# Reading a nanobody interface, swap by swap

The target was the Retrotrans gag domain-containing protein of Abeliophyllum distichum.

Target sequence: MGARTRSTPKERLISIKQGRTETLRSYMDRFSKRIVEVDKISDDAALMAVLSGLRTRTRFWWSVHEDGPATYQDFLVRAKKHIGAEEATSDQENDRPDRKDSTKGKEKDLKN

Starting nanobody, numbered sequentially along its chain: QVQLQESGGGLVQAGGSLRLSCAASGRTDNKLIMGWFRQAPGKEREFVAAVIFILDKTYNADSVKGRFTISRDNAKNTVSLQMNSLKPEDTAVYYCAANLFGDDFTSLFRYWGQGTQVTVSS

Predicted starting complex, target first:
Amino acid sequence: MGARTRSTPKERLISIKQGRTETLRSYMDRFSKRIVEVDKISDDAALMAVLSGLRTRTRFWWSVHEDGPATYQDFLVRAKKHIGAEEATSDQENDRPDRKDSTKGKEKDLKN
Amino acid sequence: QVQLQESGGGLVQAGGSLRLSCAASGRTDNKLIMGWFRQAPGKEREFVAAVIFILDKTYNADSVKGRFTISRDNAKNTVSLQMNSLKPEDTAVYYCAANLFGDDFTSLFRYWGQGTQVTVSS
């Protein structure tokens, strides 16, 4: 095949990996942008692709490793819950003064 | 079961605009995804735009980014596609597609409308 330098939408899907400092929300956005372009994809393929790209040894990775979602739909539900928890926890830790640093200014209370 | 009903297609000159609508009826709770695909004669069906409801996020194909905008109206249970700066290359049958949580999942888009023709003249 003379077009080996060109990748298909499906090949691009399986190459999407969560970066070392990338949030789950950002990873899910990049993955979702590509998966909607794959017209006919089975649930097993979608699930395997999205799981294979997760940053390993995070709390979320352990959650899906210990009790794997049965379907891509179940994965999305679990990812949404985890994203919500991460963002709520991050807001609470930013409001707590135990971590002295130079970042200050318009820190706000809790947000929904 | 979900029924999808497209509207808004037609003939328009290049540079013009059209707004497509897709009304979902039947069992429409727990929506997972809704979106638009298109198929030109002699070509494979291709993705245009979608909403993934649980992520509260919209996505567009690169070929229509900046020109097409997908939006939703939960009160009317509709999804719309605003198509601006239309080109002859956008001529196709446009299909609304969807899936729900809890259905057997053999593909990301399980339910399909009948399609609406969009023709963009030079």

All structures and changes in binding were computed rather than measured.

## 1. Mutant F53Y

F53Y on the binder sent predicted binding far above that of the starting design. Neither ring at this CDR2 position held steady contact with the target, though the binder's F105 shifted from target Y72 to I41 and S42. The contacts left so large a gain unexplained. This mutant became the current lead.

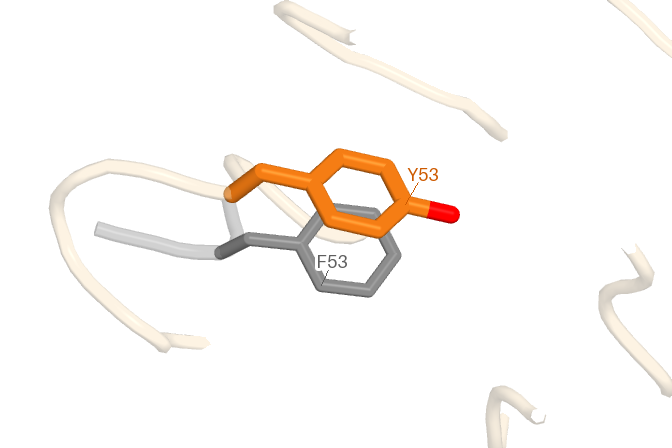
F53Y, with no target residue near enough to draw; close-ups show old side chains in gray, new ones in orange and target residues in blue. Each close-up shows one of several predicted models, with close polar atoms joined by dashes; the description keeps to bonds found in a majority of the models.

## 2. Mutant K31L

What K31L did to predicted binding was weaken it sharply. The CDR1 lysine had no lasting target contact to lose, and the mutant could not be placed reliably, so the cause stayed unclear. The current lead stood.

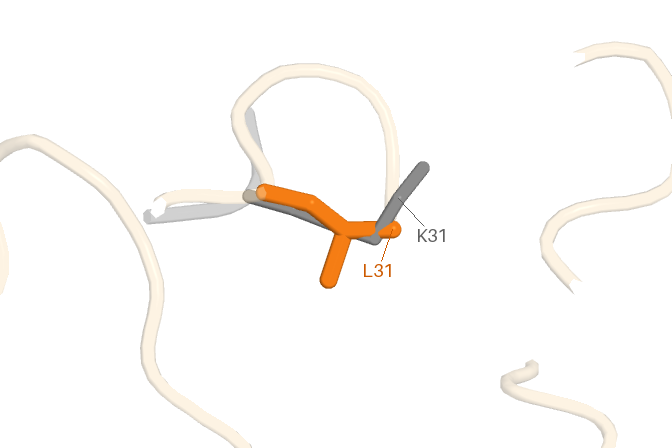
K31L, with no target residue near enough to draw.

## 3. Mutant K31L, F101L, D104G

With K31L, F101L and D104G together, predicted binding improved. L31 stayed off the interface. In CDR3, the smaller L101 kept target Q73 but lost V77, while G104 grazed D43, T71 and Q73. Removing an aspartate near the target's acidic D43 may have eased repulsion, though no swap was isolated. All three were carried forward, including K31L, whose effect evidently depended on context.

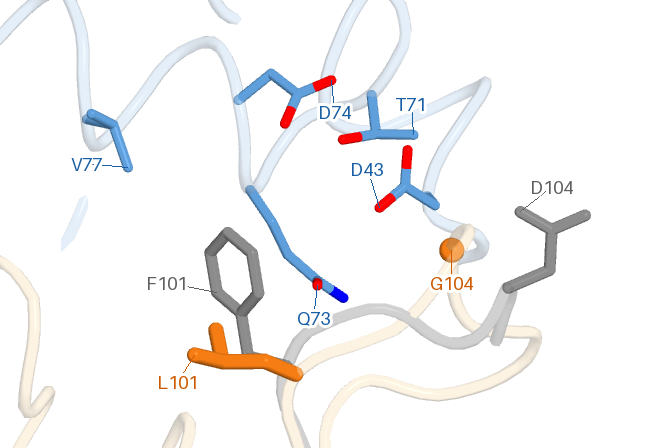
F101L and D104G beside target D43, T71, Q73, D74 and V77.

## 4. Mutant N30S, F109Y

As long as N30S and F109Y were included, the binder was predicted to outbind the current lead. Position 30 in CDR1 remained off the interface. In CDR3, F109 had rested against target D39 and made a backbone hydrogen bond to it. Y109 lost that bond but kept the packing, reached target V36 and hydrogen-bonded to its backbone. The added hydroxyl plausibly helped, though the swaps were tested only together. Both joined the current lead.

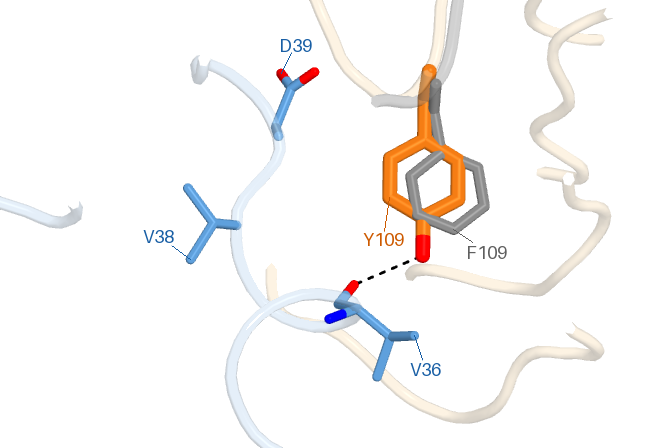
F109Y beside target V36, V38 and D39.

## 5. Mutant G104R, L108Y

Due to G104R and L108Y, the modelled interaction was undermined. Yet R104 formed salt bridges with target D43 and D44, and Y108 extended the leucine's contact with target I35 to V36 and I41. In CDR2, the binder's I54 lost target Q73 and its L55 lost L76, so the bulkier CDR3 may have disturbed the fit elsewhere. Neither swap was kept.

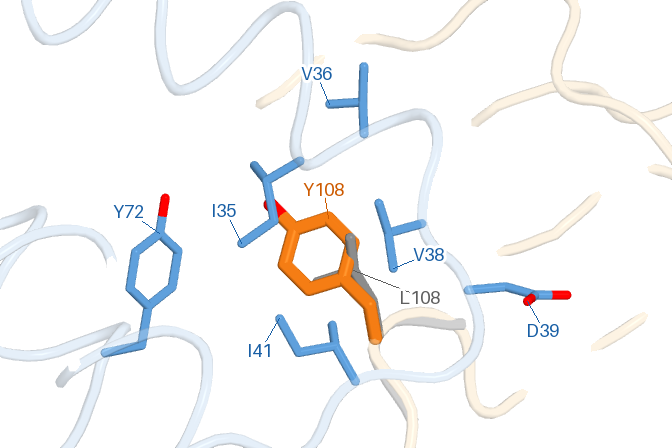
L108Y beside target I35, V36, V38, D39, I41 and Y72.

## 6. Mutant G104S, Y109K

Applied to the current lead, G104S and Y109K strongly disfavored predicted binding. No dependable pose emerged. A lysine might seem suited to target D39, but it replaced the ring that lay against both V36 and D39, a possible cost. The pair was dropped.

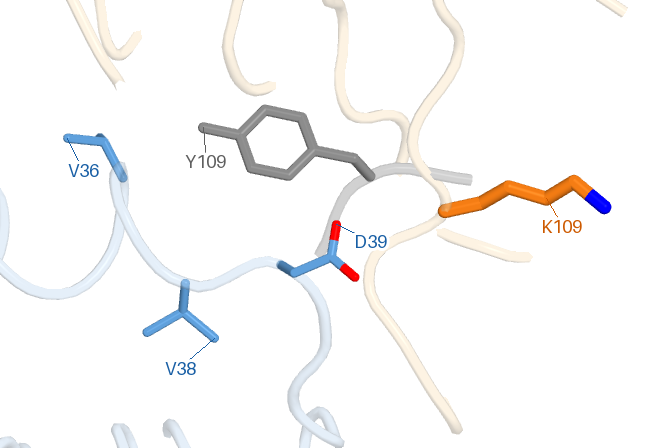
Y109K beside target V36, V38 and D39.

## 7. Mutant S107W

S107W on the binder brought predicted binding below the current lead's. The CDR3 serine had only brushed the target's D39–I41 loop, whereas tryptophan pressed against K40, I41 and S42. The binder's F105 meanwhile lost target I41 and its backbone hydrogen bond with D43, suggesting that the large ring displaced a more useful neighbor. Serine stayed.

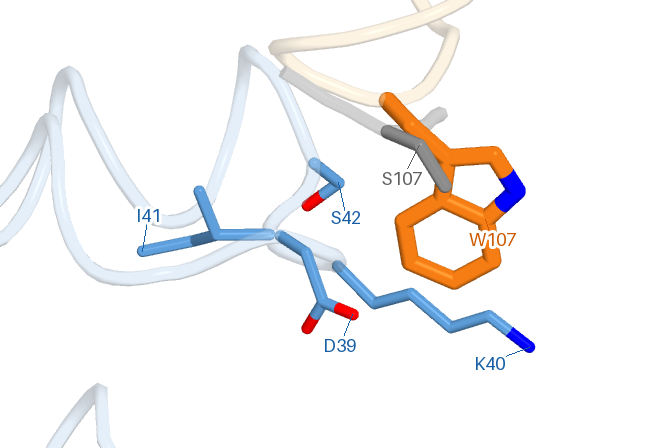
S107W beside target D39, K40, I41 and S42.

## 8. Mutant I54N, Y59H, L101F

What I54N, Y59H and L101F did to predicted binding was weaken it greatly. In CDR2, N54 hydrogen-bonded to the backbone of target L76 but gave up Q73 and V77. H59 kept the tyrosine's partners, target S32, K33 and V36, and added hydrogen bonds, while F101 regained V77. Burying polar groups costs them their water, which the new bonds may not have repaid. None was kept.

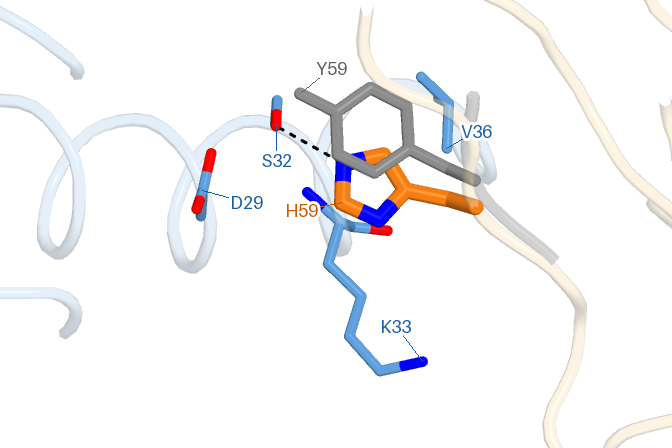
Y59H beside target D29, S32, K33 and V36.

## 9. Mutant L55D

On the matter of L55D, predicted binding was essentially unaffected. The CDR2 leucine had leaned on target L76, while aspartate merely skimmed K80 without forming a salt bridge. The leucine's contact apparently mattered little, and the current lead stayed.

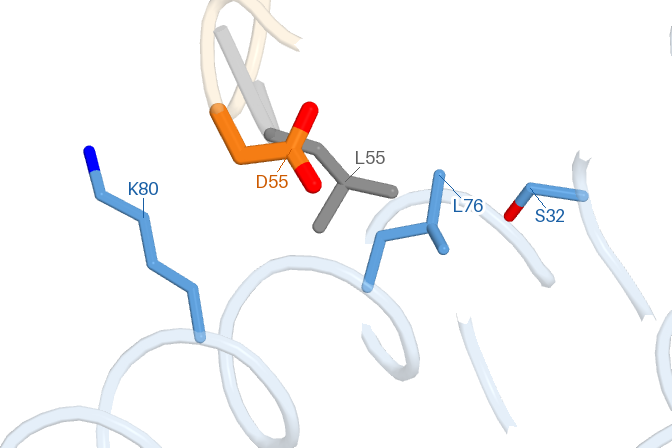
L55D beside target S32, L76 and K80.

## 10. Mutant I52V, I54A, Y109E

With I52V, I54A and Y109E included, the binder was predicted to fall far short of the current lead. V52 loosened the isoleucine's hold on target V36, A54 retained only L76, and E109 lost steady contact altogether. Shrunken hydrophobic side chains and an acid near target D39 could each have contributed. All were discarded.

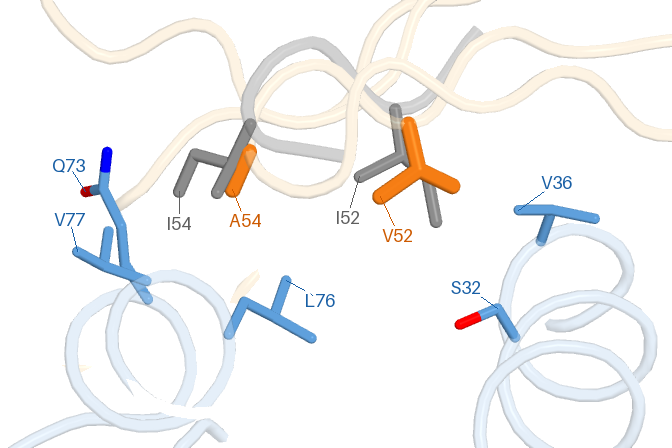
I54A and I52V beside target S32, V36, Q73, L76 and V77.

## 11. Mutant F105D, L108V, Y109L

Due to F105D, L108V and Y109L, the modelled interaction was severely undermined. No trustworthy pose was found. The original CDR3 residues had covered target I35, V36, D39, I41–D43 and Y72. Losing both rings and placing an acid near D43 probably stripped away much of that grip. The current lead remained.

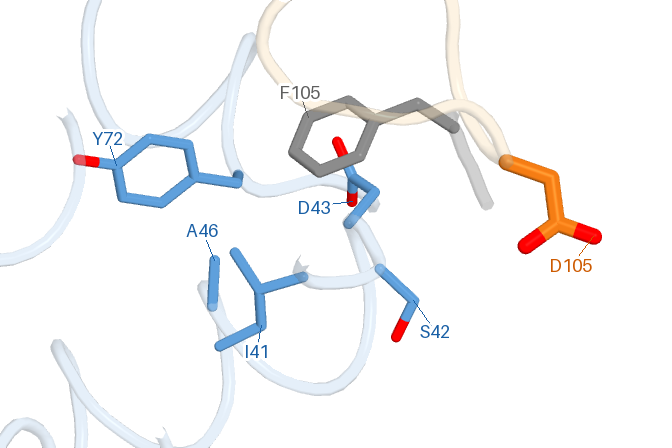
F105D beside target I41, S42, D43, A46 and Y72.

## 12. Mutant G104D, F105H

Applied to the current lead, G104D and F105H heavily disfavored predicted binding. The restored D104 found no steady partner. H105 only grazed target S42, losing the phenylalanine's contacts with I41, D43 and Y72, which suggested that a smaller, polar ring filled this site poorly. Both swaps were set aside.

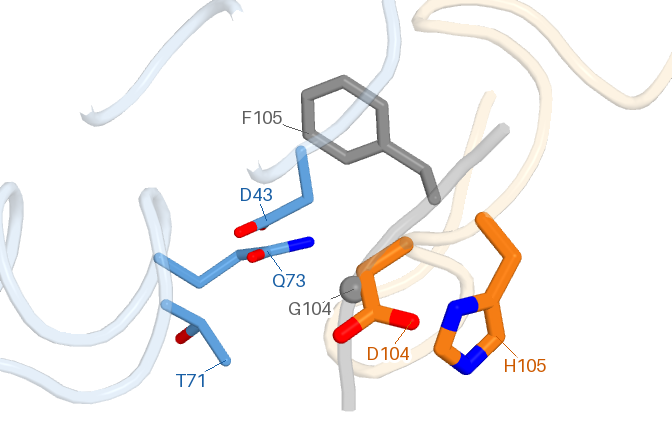
F105H and G104D beside target D43, T71 and Q73, with the old binder laid onto the new pose.

## 13. Mutant L55T

L55T on the binder left predicted binding about level with the current lead's. Threonine lost target L76 and found no replacement. As with aspartate, that contact seemed dispensable, but nothing was gained and leucine stayed.

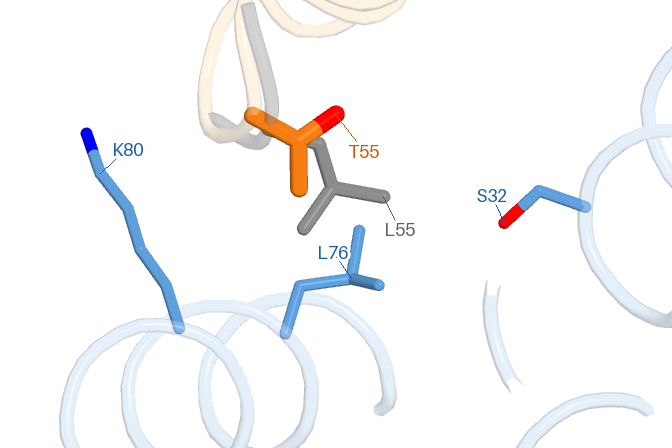
L55T beside target S32, L76 and K80.

## 14. Mutant K57N, L101H, F105N

What K57N, L101H and F105N did to predicted binding was weaken it substantially. In CDR2, N57 removed a like-charge pairing with target R25 but also the salt bridge to D29. H101 still met target Q73, whereas N105 kept only faint contact with S42 and D43. The lost bridge and ring were the likeliest costs. The mutant was dropped.

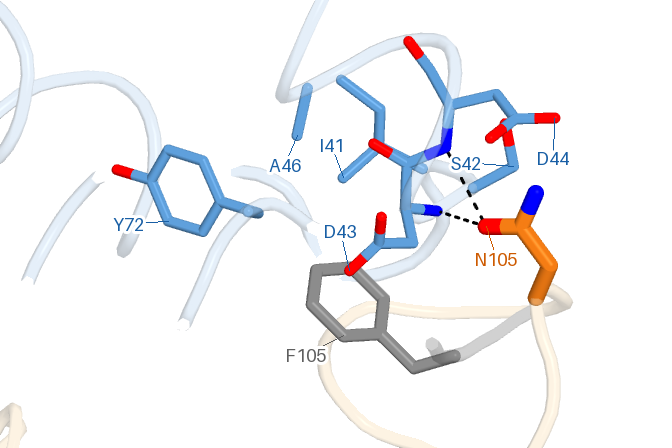
F105N beside target I41, S42, D43, D44, A46 and Y72.

## 15. Mutant G102S

With G102S, predicted binding was about unchanged. Serine preserved the CDR3 glycine's hydrogen bond to target Q73, which came from the backbone and so needed no particular side chain. The current lead kept its glycine.

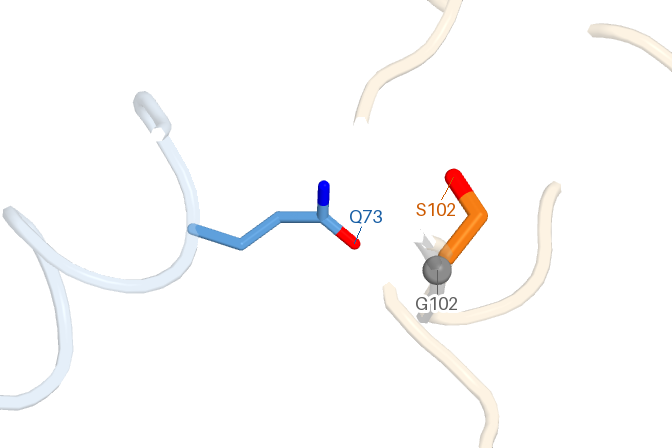
G102S beside target Q73.

## 16. Mutant Y59M, G102Y, T106N

As long as Y59M, G102Y and T106N were included, the binder was expected to trail the current lead by a wide margin. M59 retained target S32, K33 and V36, and N106 in CDR3 brushed I41 and S42 as threonine had. Y102, however, lost the backbone bond to target Q73, perhaps because its bulk shifted the loop. None was adopted.

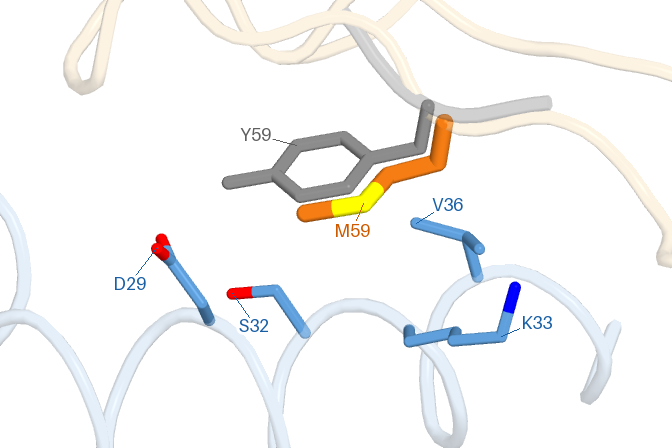
Y59M beside target D29, S32, K33 and V36.

## 17. Mutant I33A, G104S, Y109F

Due to I33A, G104S and Y109F, the modelled interaction was badly undermined. S104 settled against target D43, but A33 in CDR1 and F109 both lost target V36, and the framework's R45 lost its salt bridge to D39. Uncovering V36 may have contributed. The current lead stood.

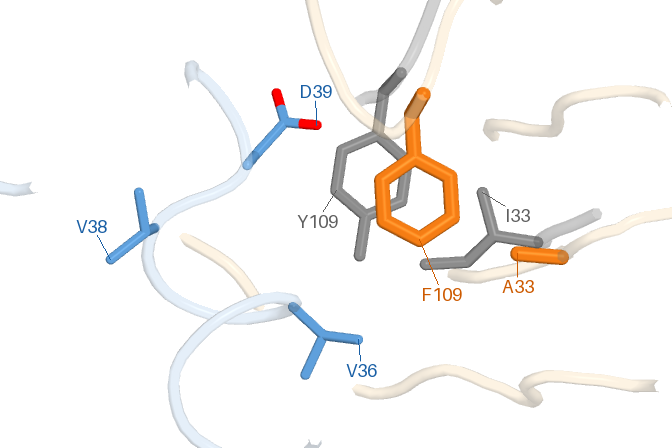
Y109F and I33A beside target V36, V38 and D39.

## What this target wants

The best design was mutant 4, carrying N30S, K31L, F53Y, F101L, D104G and F109Y. It had a confidently modelled interface and was predicted to bind far better than the start.

Final sequence: QVQLQESGGGLVQAGGSLRLSCAASGRTDSLLIMGWFRQAPGKEREFVAAVIYILDKTYNADSVKGRFTISRDNAKNTVSLQMNSLKPEDTAVYYCAANLLGDGFTSLYRYWGQGTQVTVSS

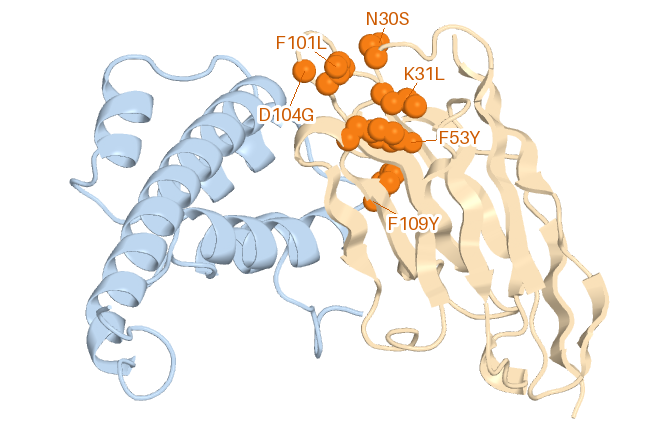
The final complex, with the target pale blue, the binder pale orange and side chains that differ from the start as orange spheres.

The predictions favored a hydrophobic cover over target V36, supplied by the binder's I33, F47, A50, I52, Y59 and Y109, the last also hydrogen-bonding to the target backbone. They favored binder I54 against target L76 and V77, L108 against I35, and a nonpolar ring at 105 against I41–D43 and Y72. Salt bridges joined binder R45, K57 and D62 to target D39, D29 and K33, respectively. The best design also had glycine at 104 and tyrosine at 53, the latter a large but unexplained benefit. Binder position 55 tolerated polar swaps, and 102 accepted serine.

The predictions disfavored mutants with smaller or more polar residues at binder positions 54, 105 and 109, or added bulk at 102, 104, 107 and 108. Apart from S107W, those swaps came in combinations, so their individual costs remained uncertain. Overall, the predictions favored preserving the existing hydrophobic fit and backbone hydrogen bonds over adding contacts at their expense.